Engineer: The target is a bacterial lipoprotein: MKKLFLLLLTAFIFIGCSSDDDTIYDFIGTWSGTYEGSDKGDFNFVVASDGKLTGTMHSTVKDENYVITGNVTDTGDLTGVIGTPSDGDFHGTLTREDKKGTGGWTNSVPTPTRAGTWTGAKNKQ

The starting binder is a nanobody, numbered sequentially like the target: QVKLEESGGGLVQAGGSLRLSCAASGRTSGIVSMGWFRQTPGKERELVAAIWFIGGYTHYADSVKGRFTISRDNAKSTVYLQMNSLKPEDTAVYYCAAEGGGSGFDYWGPGTQVTVSS

Predicted starting complex, target first:
Amino acid sequence: MKKLFLLLLTAFIFIGCSSDDDTIYDFIGTWSGTYEGSDKGDFNFVVASDGKLTGTMHSTVKDENYVITGNVTDTGDLTGVIGTPSDGDFHGTLTREDKKGTGGWTNSVPTPTRAGTWTGAKNKQ
Amino acid sequence: QVKLEESGGGLVQAGGSLRLSCAASGRTSGIVSMGWFRQTPGKERELVAAIWFIGGYTHYADSVKGRFTISRDNAKSTVYLQMNSLKPEDTAVYYCAAEGGGSGFDYWGPGTQVTVSS
């Protein structure tokens, strides 16, 4: 009885706080989308509870995969790299309200350096 | 429906400076990024520098970091490339490019020659 009552009280507290919080919770999960520019393809990444980002870009032009790593802040600021820091970057903003993201990217491997934009959304569930 | 025009190219001695300008006209409200590419004969165009309008992110090729600066005039759809400490290896045709509407770099200027003599 006390354990069930505490769970209900905890649920009420979390429900009330979640509607007004600027926390990482809205960004945690899987995200996917497309990128375009001097290369194009699709990507997916996972945002962990500590804000760390890991994922993959796939070029449909070169039929190659690239690793993405980075970080997302509790305000949705995304800073990341493609491969190593000298190889490229993957940056942008995730928007809490519509669960969408936009940004830019560069990739210098292989030469010449390619660049463009990306758009994505949080996967459902 | 976006037109890009470069200016500021020319001949300069090694160690000198040039400032390139790129003015965008037409339906510029959809532009999300602009950049400078360069090309030497027989090679593919190479990204030199880029600026994303949201967030103000910039990118530079390793070969120009610390020497080149990209900037934007927010009141005009104009970007600049300040090129300092120029080297003969910087000799190329420099192209302004813009991204709009999610189809990549769709808009390109005609290019401007930069020649750096030793």

All structures and binding outcomes here are computed, not measured.

The first mutant changes binder isoleucine 54 to glutamate in CDR2 and glutamate 99 to leucine in CDR3. Ile54 has no steady contact, while Glu99 rests against target Gly116 and Thr117 and hydrogen-bonds to the latter. Is the predicted effect on affinity enhancing, neutral or detrimental?

Analyst: Enhancing, so this becomes the template, the design that further mutants build on. Glu54 hydrogen-bonds to target Thr102, and Leu99 keeps only the Gly116 contact. Binder Glu44 leaves target Pro112. The new bond may outweigh these losses, but neither replacement can take sole credit.

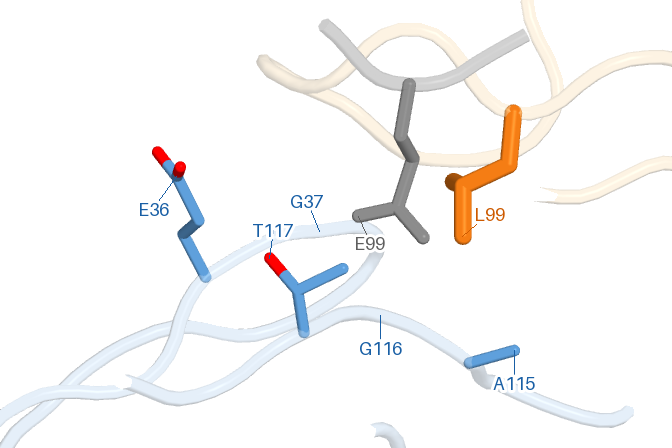
Glutamate 99 to leucine near target Gly116 and Thr117, with the old side chain gray, the new orange and the target blue. Only one of the repeated predictions is pictured each time, with dashes for its possible hydrogen bonds; the text follows the consensus of the predictions, so the two can differ.

Engineer: Take tryptophan 52 to asparagine, glutamate 54 to leucine, serine 103 to leucine and glycine 104 to histidine. In CDR2, Trp52 lies against target His91, Gly104, Trp105 and Thr106 and hydrogen-bonds to the Gly116 backbone, while Glu54 bonds to Thr102. CDR3's Ser103 and Gly104 graze the target. Is predicted binding intact?

Analyst: No, it is badly impaired, and no reliable pose emerges. Losing the broad tryptophan ring is a plausible cause, though the other replacements may contribute.

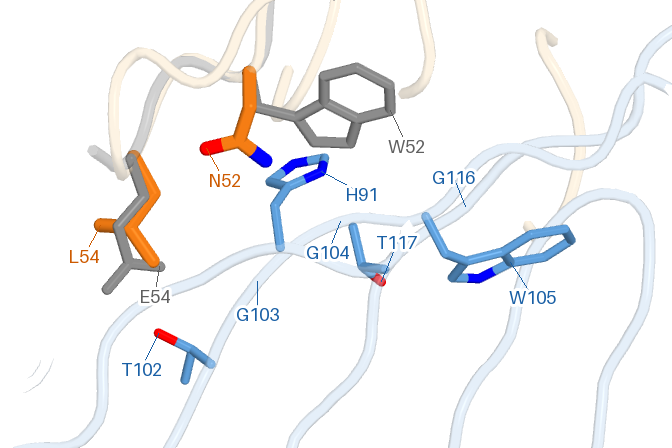
Tryptophan 52 to asparagine and glutamate 54 to leucine, near target His91 and Thr102.

Engineer: In CDR3, Leu99 touches target Gly116 and Phe105 touches target Ala115. With leucine 99 to phenylalanine and phenylalanine 105 to valine, is modelled binding better or worse than the template's?

Analyst: Neither; it looks about equal, and the template stays. The pose shifts: Phe99 meets target Gly37 and Gly116, while Val105 only brushes Glu36. In the binder framework, Phe37 reaches target Ser38, and Glu44 and Glu46 reach target Pro112. These gains may offset the lost ring at 105.

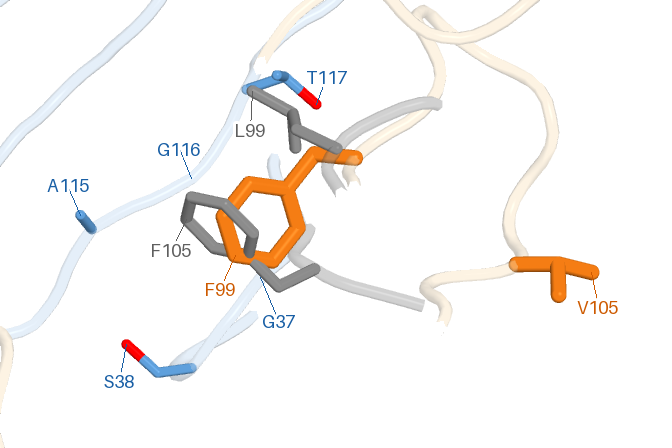
Leucine 99 to phenylalanine and phenylalanine 105 to valine, near target Gly37, Ala115 and Gly116.

Engineer: CDR2's Tyr57 leans on target His91, and binder Gly104 skims target Gly37, Ser38 and Ala115. What do tyrosine 57 to asparagine and glycine 104 to phenylalanine do to predicted affinity?

Analyst: They lower it sharply, leaving the binder's placement uncertain. Asparagine may cover the histidine poorly, or phenylalanine may not fit where glycine sits.

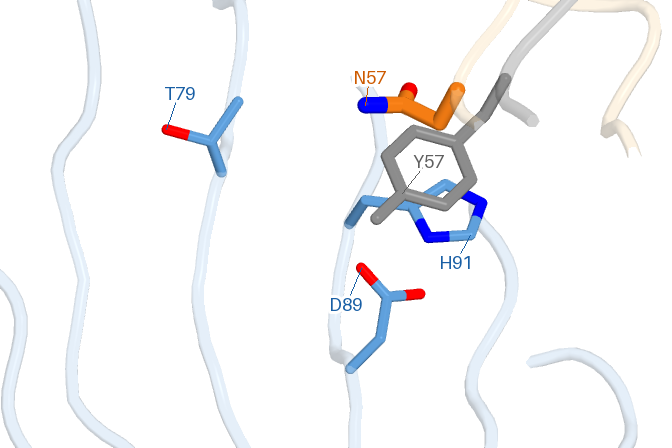
Tyrosine 57 to asparagine, near target Asp89 and His91.

Engineer: Consider glutamate 54 to arginine, tyrosine 57 to asparagine, leucine 99 to isoleucine and serine 103 to leucine. The old residues meet target Thr102, His91, Gly116 and, faintly, the Gly37–Ser38 loop, respectively. How would you classify the predicted effect?

Analyst: Strongly detrimental, with no dependable pose. Removing the Tyr57 ring is again a suspect, as is reversing the charge at 54, but their effects cannot be separated.

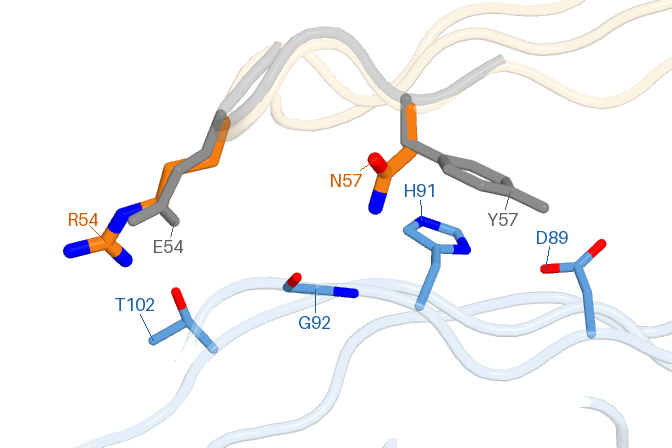
Tyrosine 57 to asparagine and glutamate 54 to arginine, near target His91 and Thr102.

Engineer: Leu99 sits against target Gly116, and Ser103 brushes target Gly37 and Ser38. Do leucine 99 to tyrosine and serine 103 to tyrosine leave binding intact?

Analyst: No, predicted binding is much weaker. Without a trustworthy pose, the contacts cannot show whether one tyrosine or the pairing is responsible.

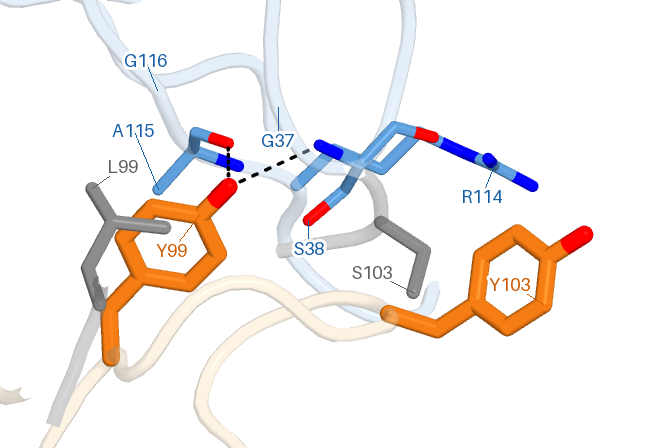
Leucine 99 to tyrosine and serine 103 to tyrosine, near target Gly37, Ser38 and Gly116.

Engineer: Binder Ser103 and Gly104 both lightly touch that Gly37–Ser38 loop. Is binding expected to be better or worse with serine 103 to alanine and glycine 104 to tyrosine?

Analyst: Far worse, and the binder cannot be placed with confidence. CDR3 may need glycine's small size or backbone freedom at 104, although Ser103 changes too.

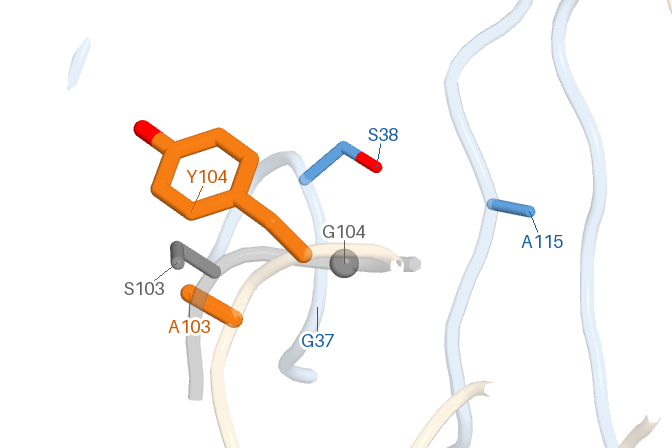
Serine 103 to alanine and glycine 104 to tyrosine, near target Gly37, Ser38 and Ala115.

Engineer: Trp52 spans the target strands carrying His91 and Thr106, and Leu99 contacts target Gly116. What do tryptophan 52 to histidine and leucine 99 to asparagine do to affinity?

Analyst: They greatly lower predicted affinity, and no convincing complex forms. Both new side chains are smaller and more polar, so they probably bury less of the strand surface.

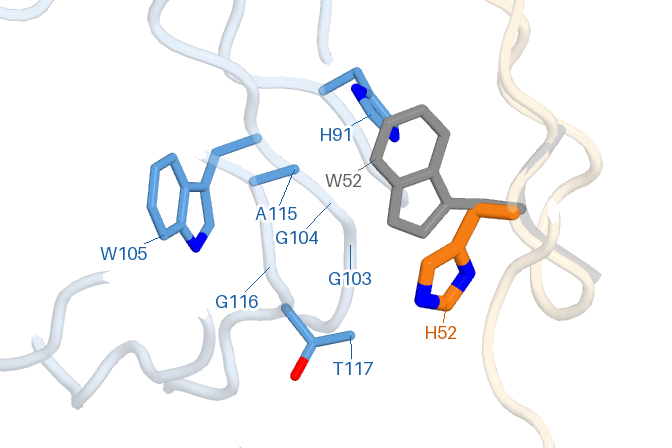
Tryptophan 52 to histidine, near target His91, Gly104 and Gly116.

Engineer: Now tryptophan 52 to leucine, tyrosine 57 to histidine, serine 103 to glutamine and glycine 104 to tyrosine. Both old aromatics touch target His91, and the CDR3 pair skims target Gly37 and Ser38. Enhancing, neutral or detrimental?

Analyst: Heavily detrimental in the prediction, with no settled pose. This fits a need for the CDR2 aromatics or binder Gly104, without isolating any of them.

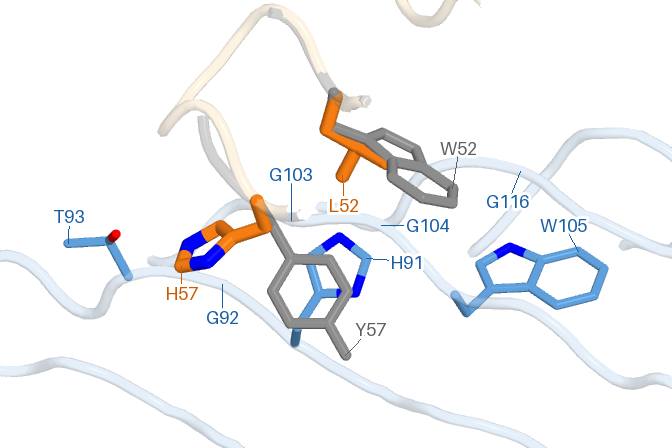
Tryptophan 52 to leucine and tyrosine 57 to histidine, near target His91 and Gly104.

Engineer: Gly101 in CDR3 makes no consistent target contact. Does glycine 101 to serine leave binding intact?

Analyst: Yes, and it improves predicted binding, so this mutant becomes the template. Ser101 has no steady contact either. Elsewhere, binder Glu44 and Tyr57 gain hydrogen bonds to target Thr111 and Thr93, respectively, and binder Leu47 meets target Thr106. Binder His59 loses its hydrogen bonds to target Asp89 and Thr106. The benefit seems indirect, perhaps because serine restricts the loop's shape.

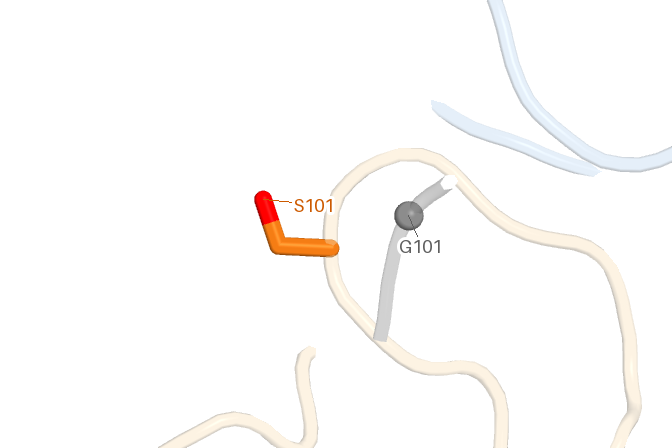
Glycine 101 to serine, with no target residue close enough to draw.

Engineer: Try histidine 59 to arginine in CDR2, with glycine 102 to leucine, serine 103 to tyrosine and phenylalanine 105 to tyrosine in CDR3. His59 rests on target Asp89 and Phe105 on target Ala115, while the other two graze the region around target Gly37. Better or worse than the template?

Analyst: Better, as modelled, and all four enter the template. Arg59 forms a salt bridge with target Asp89, lies against Gly88, and hydrogen-bonds to Thr106 and the Ser86 backbone. Leu102 and Tyr103 touch only lightly, and Tyr105 stays on target Ala115. Binder Tyr57 gains contact with target Asp89. Binder Trp52 and Tyr57 lose bonds to the target backbone, and Leu47 leaves target Thr106. A long, positive side chain suits the acidic Asp89 patch, so arginine is a likely contributor, though it is not tested alone.

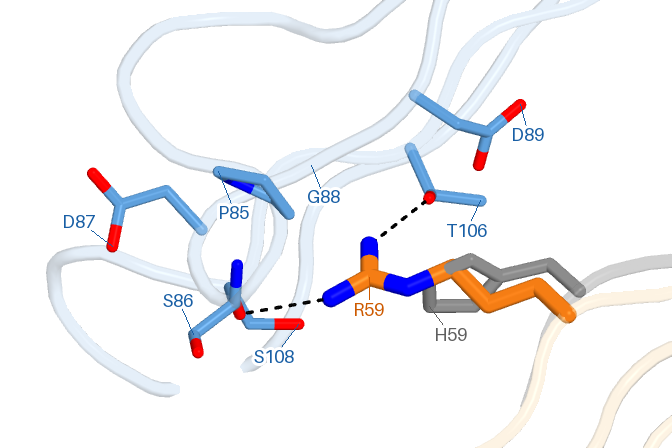
Histidine 59 to arginine, near target Ser86, Asp89 and Thr106.

Engineer: Arg59 now pairs with target Asp89, and Leu102 brushes target Glu36 and Gly37. What do arginine 59 to histidine and leucine 102 to glutamate do to computed affinity?

Analyst: They lower it steeply. His59 hardly reaches target Gly88, Asp89 and Thr106, and Glu102 sits near the likewise negative target Glu36. The lost salt bridge and added repulsion probably both matter.

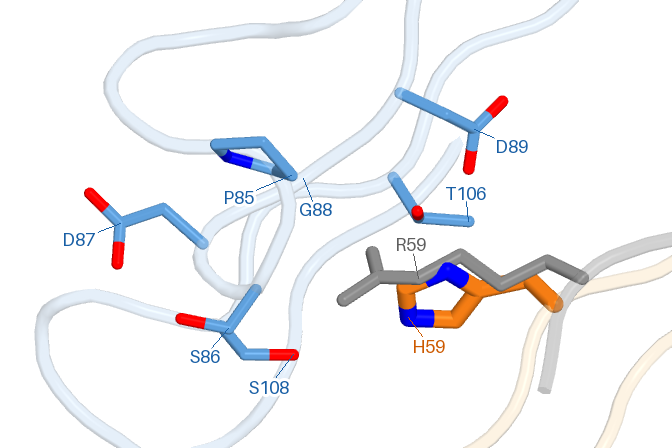
Arginine 59 to histidine, near target Gly88, Asp89 and Thr106.

Engineer: Pair arginine 59 to histidine with tyrosine 105 to phenylalanine, changing the residues on target Asp89 and Ala115. How does the predicted effect classify?

Analyst: Severely detrimental, with no credible pose. Both residues served in earlier templates, so the altered CDR3 may depend on arginine's bonds, the Tyr105 hydroxyl or both.

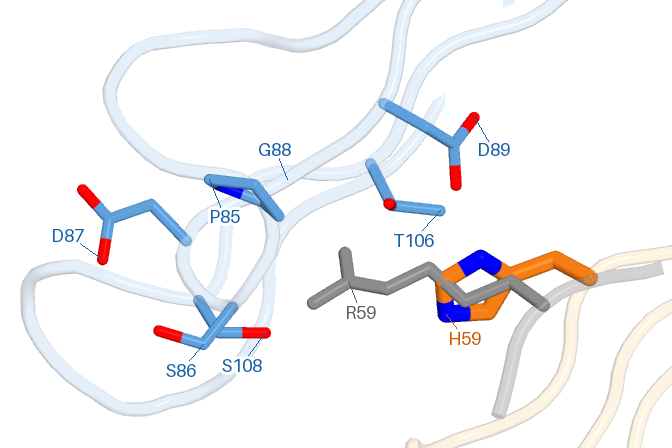
Arginine 59 to histidine, beside target Ser86 and Asp89.

Engineer: Binder Gly104 skims target Gly37, Ser38 and Ala115, and Tyr105 lies on that alanine. Does binding survive glycine 104 to alanine and tyrosine 105 to glycine?

Analyst: No, it is predicted to suffer greatly, and the pose is unresolved. Removing the ring presumably uncovers Ala115, and even a methyl group at 104 may be unwelcome.

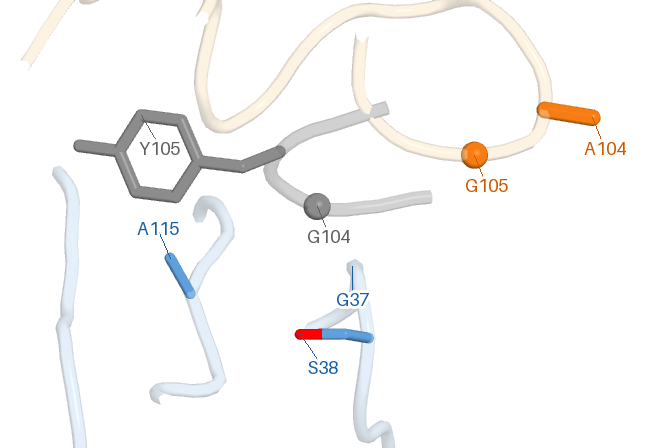
Glycine 104 to alanine and tyrosine 105 to glycine, near target Gly37, Ser38 and Ala115.

Engineer: Tyr57 lies against target Asp89 and His91. Is modelled binding better or worse with tyrosine 57 to proline alone?

Analyst: Far worse, with no reliable placement. Proline removes the aromatic ring and constrains the backbone, so lost packing or a distorted CDR2 could explain it.

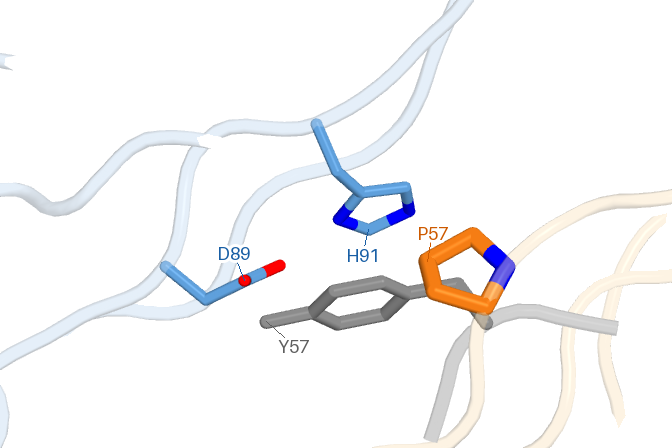
Tyrosine 57 to proline, near target Asp89 and His91.

Engineer: Tyr103 only grazes target Gly37 and Ser38. What does tyrosine 103 to phenylalanine do to affinity?

Analyst: It lowers predicted affinity sharply. Phe103 grazes the same residues, so the hydroxyl appears to matter for a reason the contacts do not reveal.

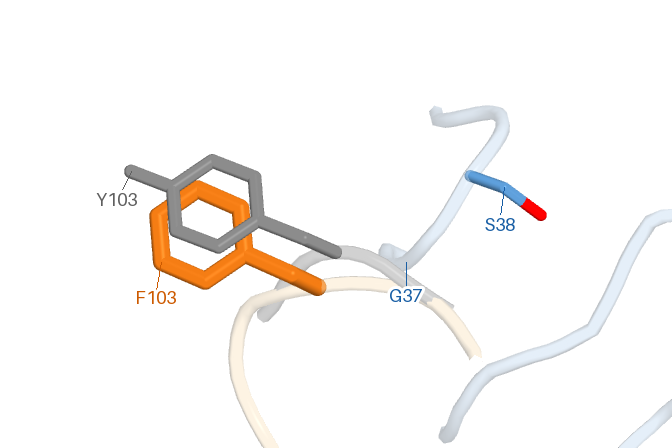
Tyrosine 103 to phenylalanine, near target Gly37 and Ser38.

Engineer: Arg59 bonds to target Ser86, Asp89 and Thr106, while Leu102 skims target Glu36 and Gly37. Classify arginine 59 to histidine with leucine 102 to alanine.

Analyst: Strongly detrimental to predicted binding. His59 touches Asp89 without the salt bridge, and Ala102 just brushes Gly37. No negative charge is added at 102 here, which points toward the loss of arginine, though leucine may also count.

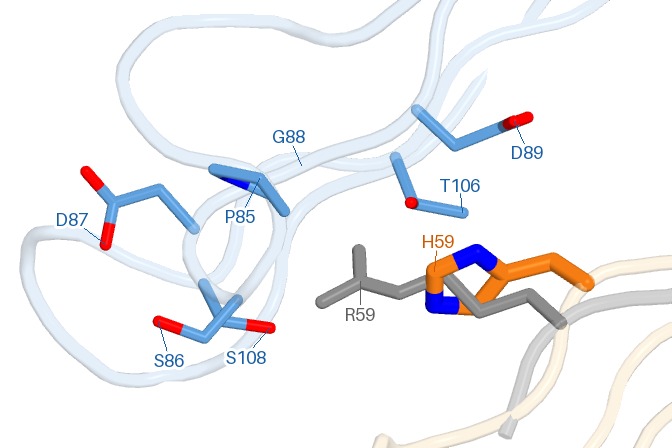
Arginine 59 to histidine, with target Ser86, Asp89 and Thr106.

Engineer: Which design is best overall?

Analyst: The template carrying Glu54, Arg59, Leu99, Ser101, Leu102, Tyr103 and Tyr105. It is predicted to bind far better than the start, with moderate confidence in its interface: QVKLEESGGGLVQAGGSLRLSCAASGRTSGIVSMGWFRQTPGKERELVAAIWFEGGYTRYADSVKGRFTISRDNAKSTVYLQMNSLKPEDTAVYYCAALGSLYGYDYWGPGTQVTVSS

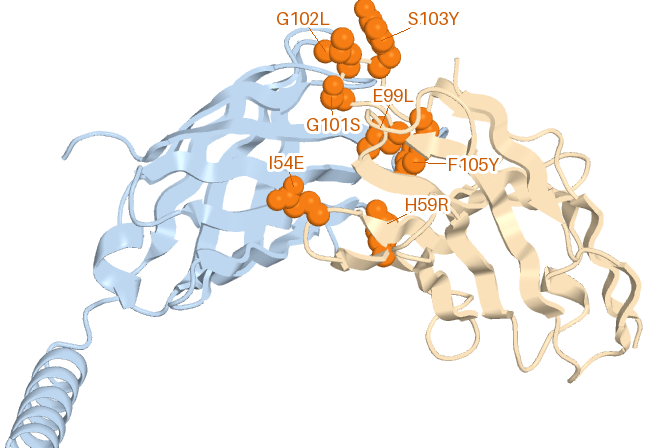
The final complex, with the target pale blue, the binder pale orange and side chains that differ from the start as orange spheres.

Engineer: What does this target want from a binder?

Analyst: The predictions favor broad aromatics across its strands: binder Trp52 on target His91, Gly104 and Thr106, and binder Tyr57 on target Asp89 and His91. Beside them, they favor a long, positive hydrogen-bond donor, Arg59, at target Asp89.

In CDR3, they favor hydrophobic Leu99 and aromatic Tyr105 over the target's small Ala115 and Gly116, along with serine at 101 and tyrosine at 103 despite little direct contact. The framework completes the interface, with Phe37 and Leu47 on target Thr113 and Glu44 bonded to target Thr111.

They disfavor shrinking binder Trp52, removing the Tyr57 ring or Tyr103 hydroxyl, returning Arg59 to histidine, placing an acid near target Glu36, and adding a side chain at binder Gly104. Of these warnings, only proline at 57 and phenylalanine at 103 rest on single replacements; the others are inferred from combinations.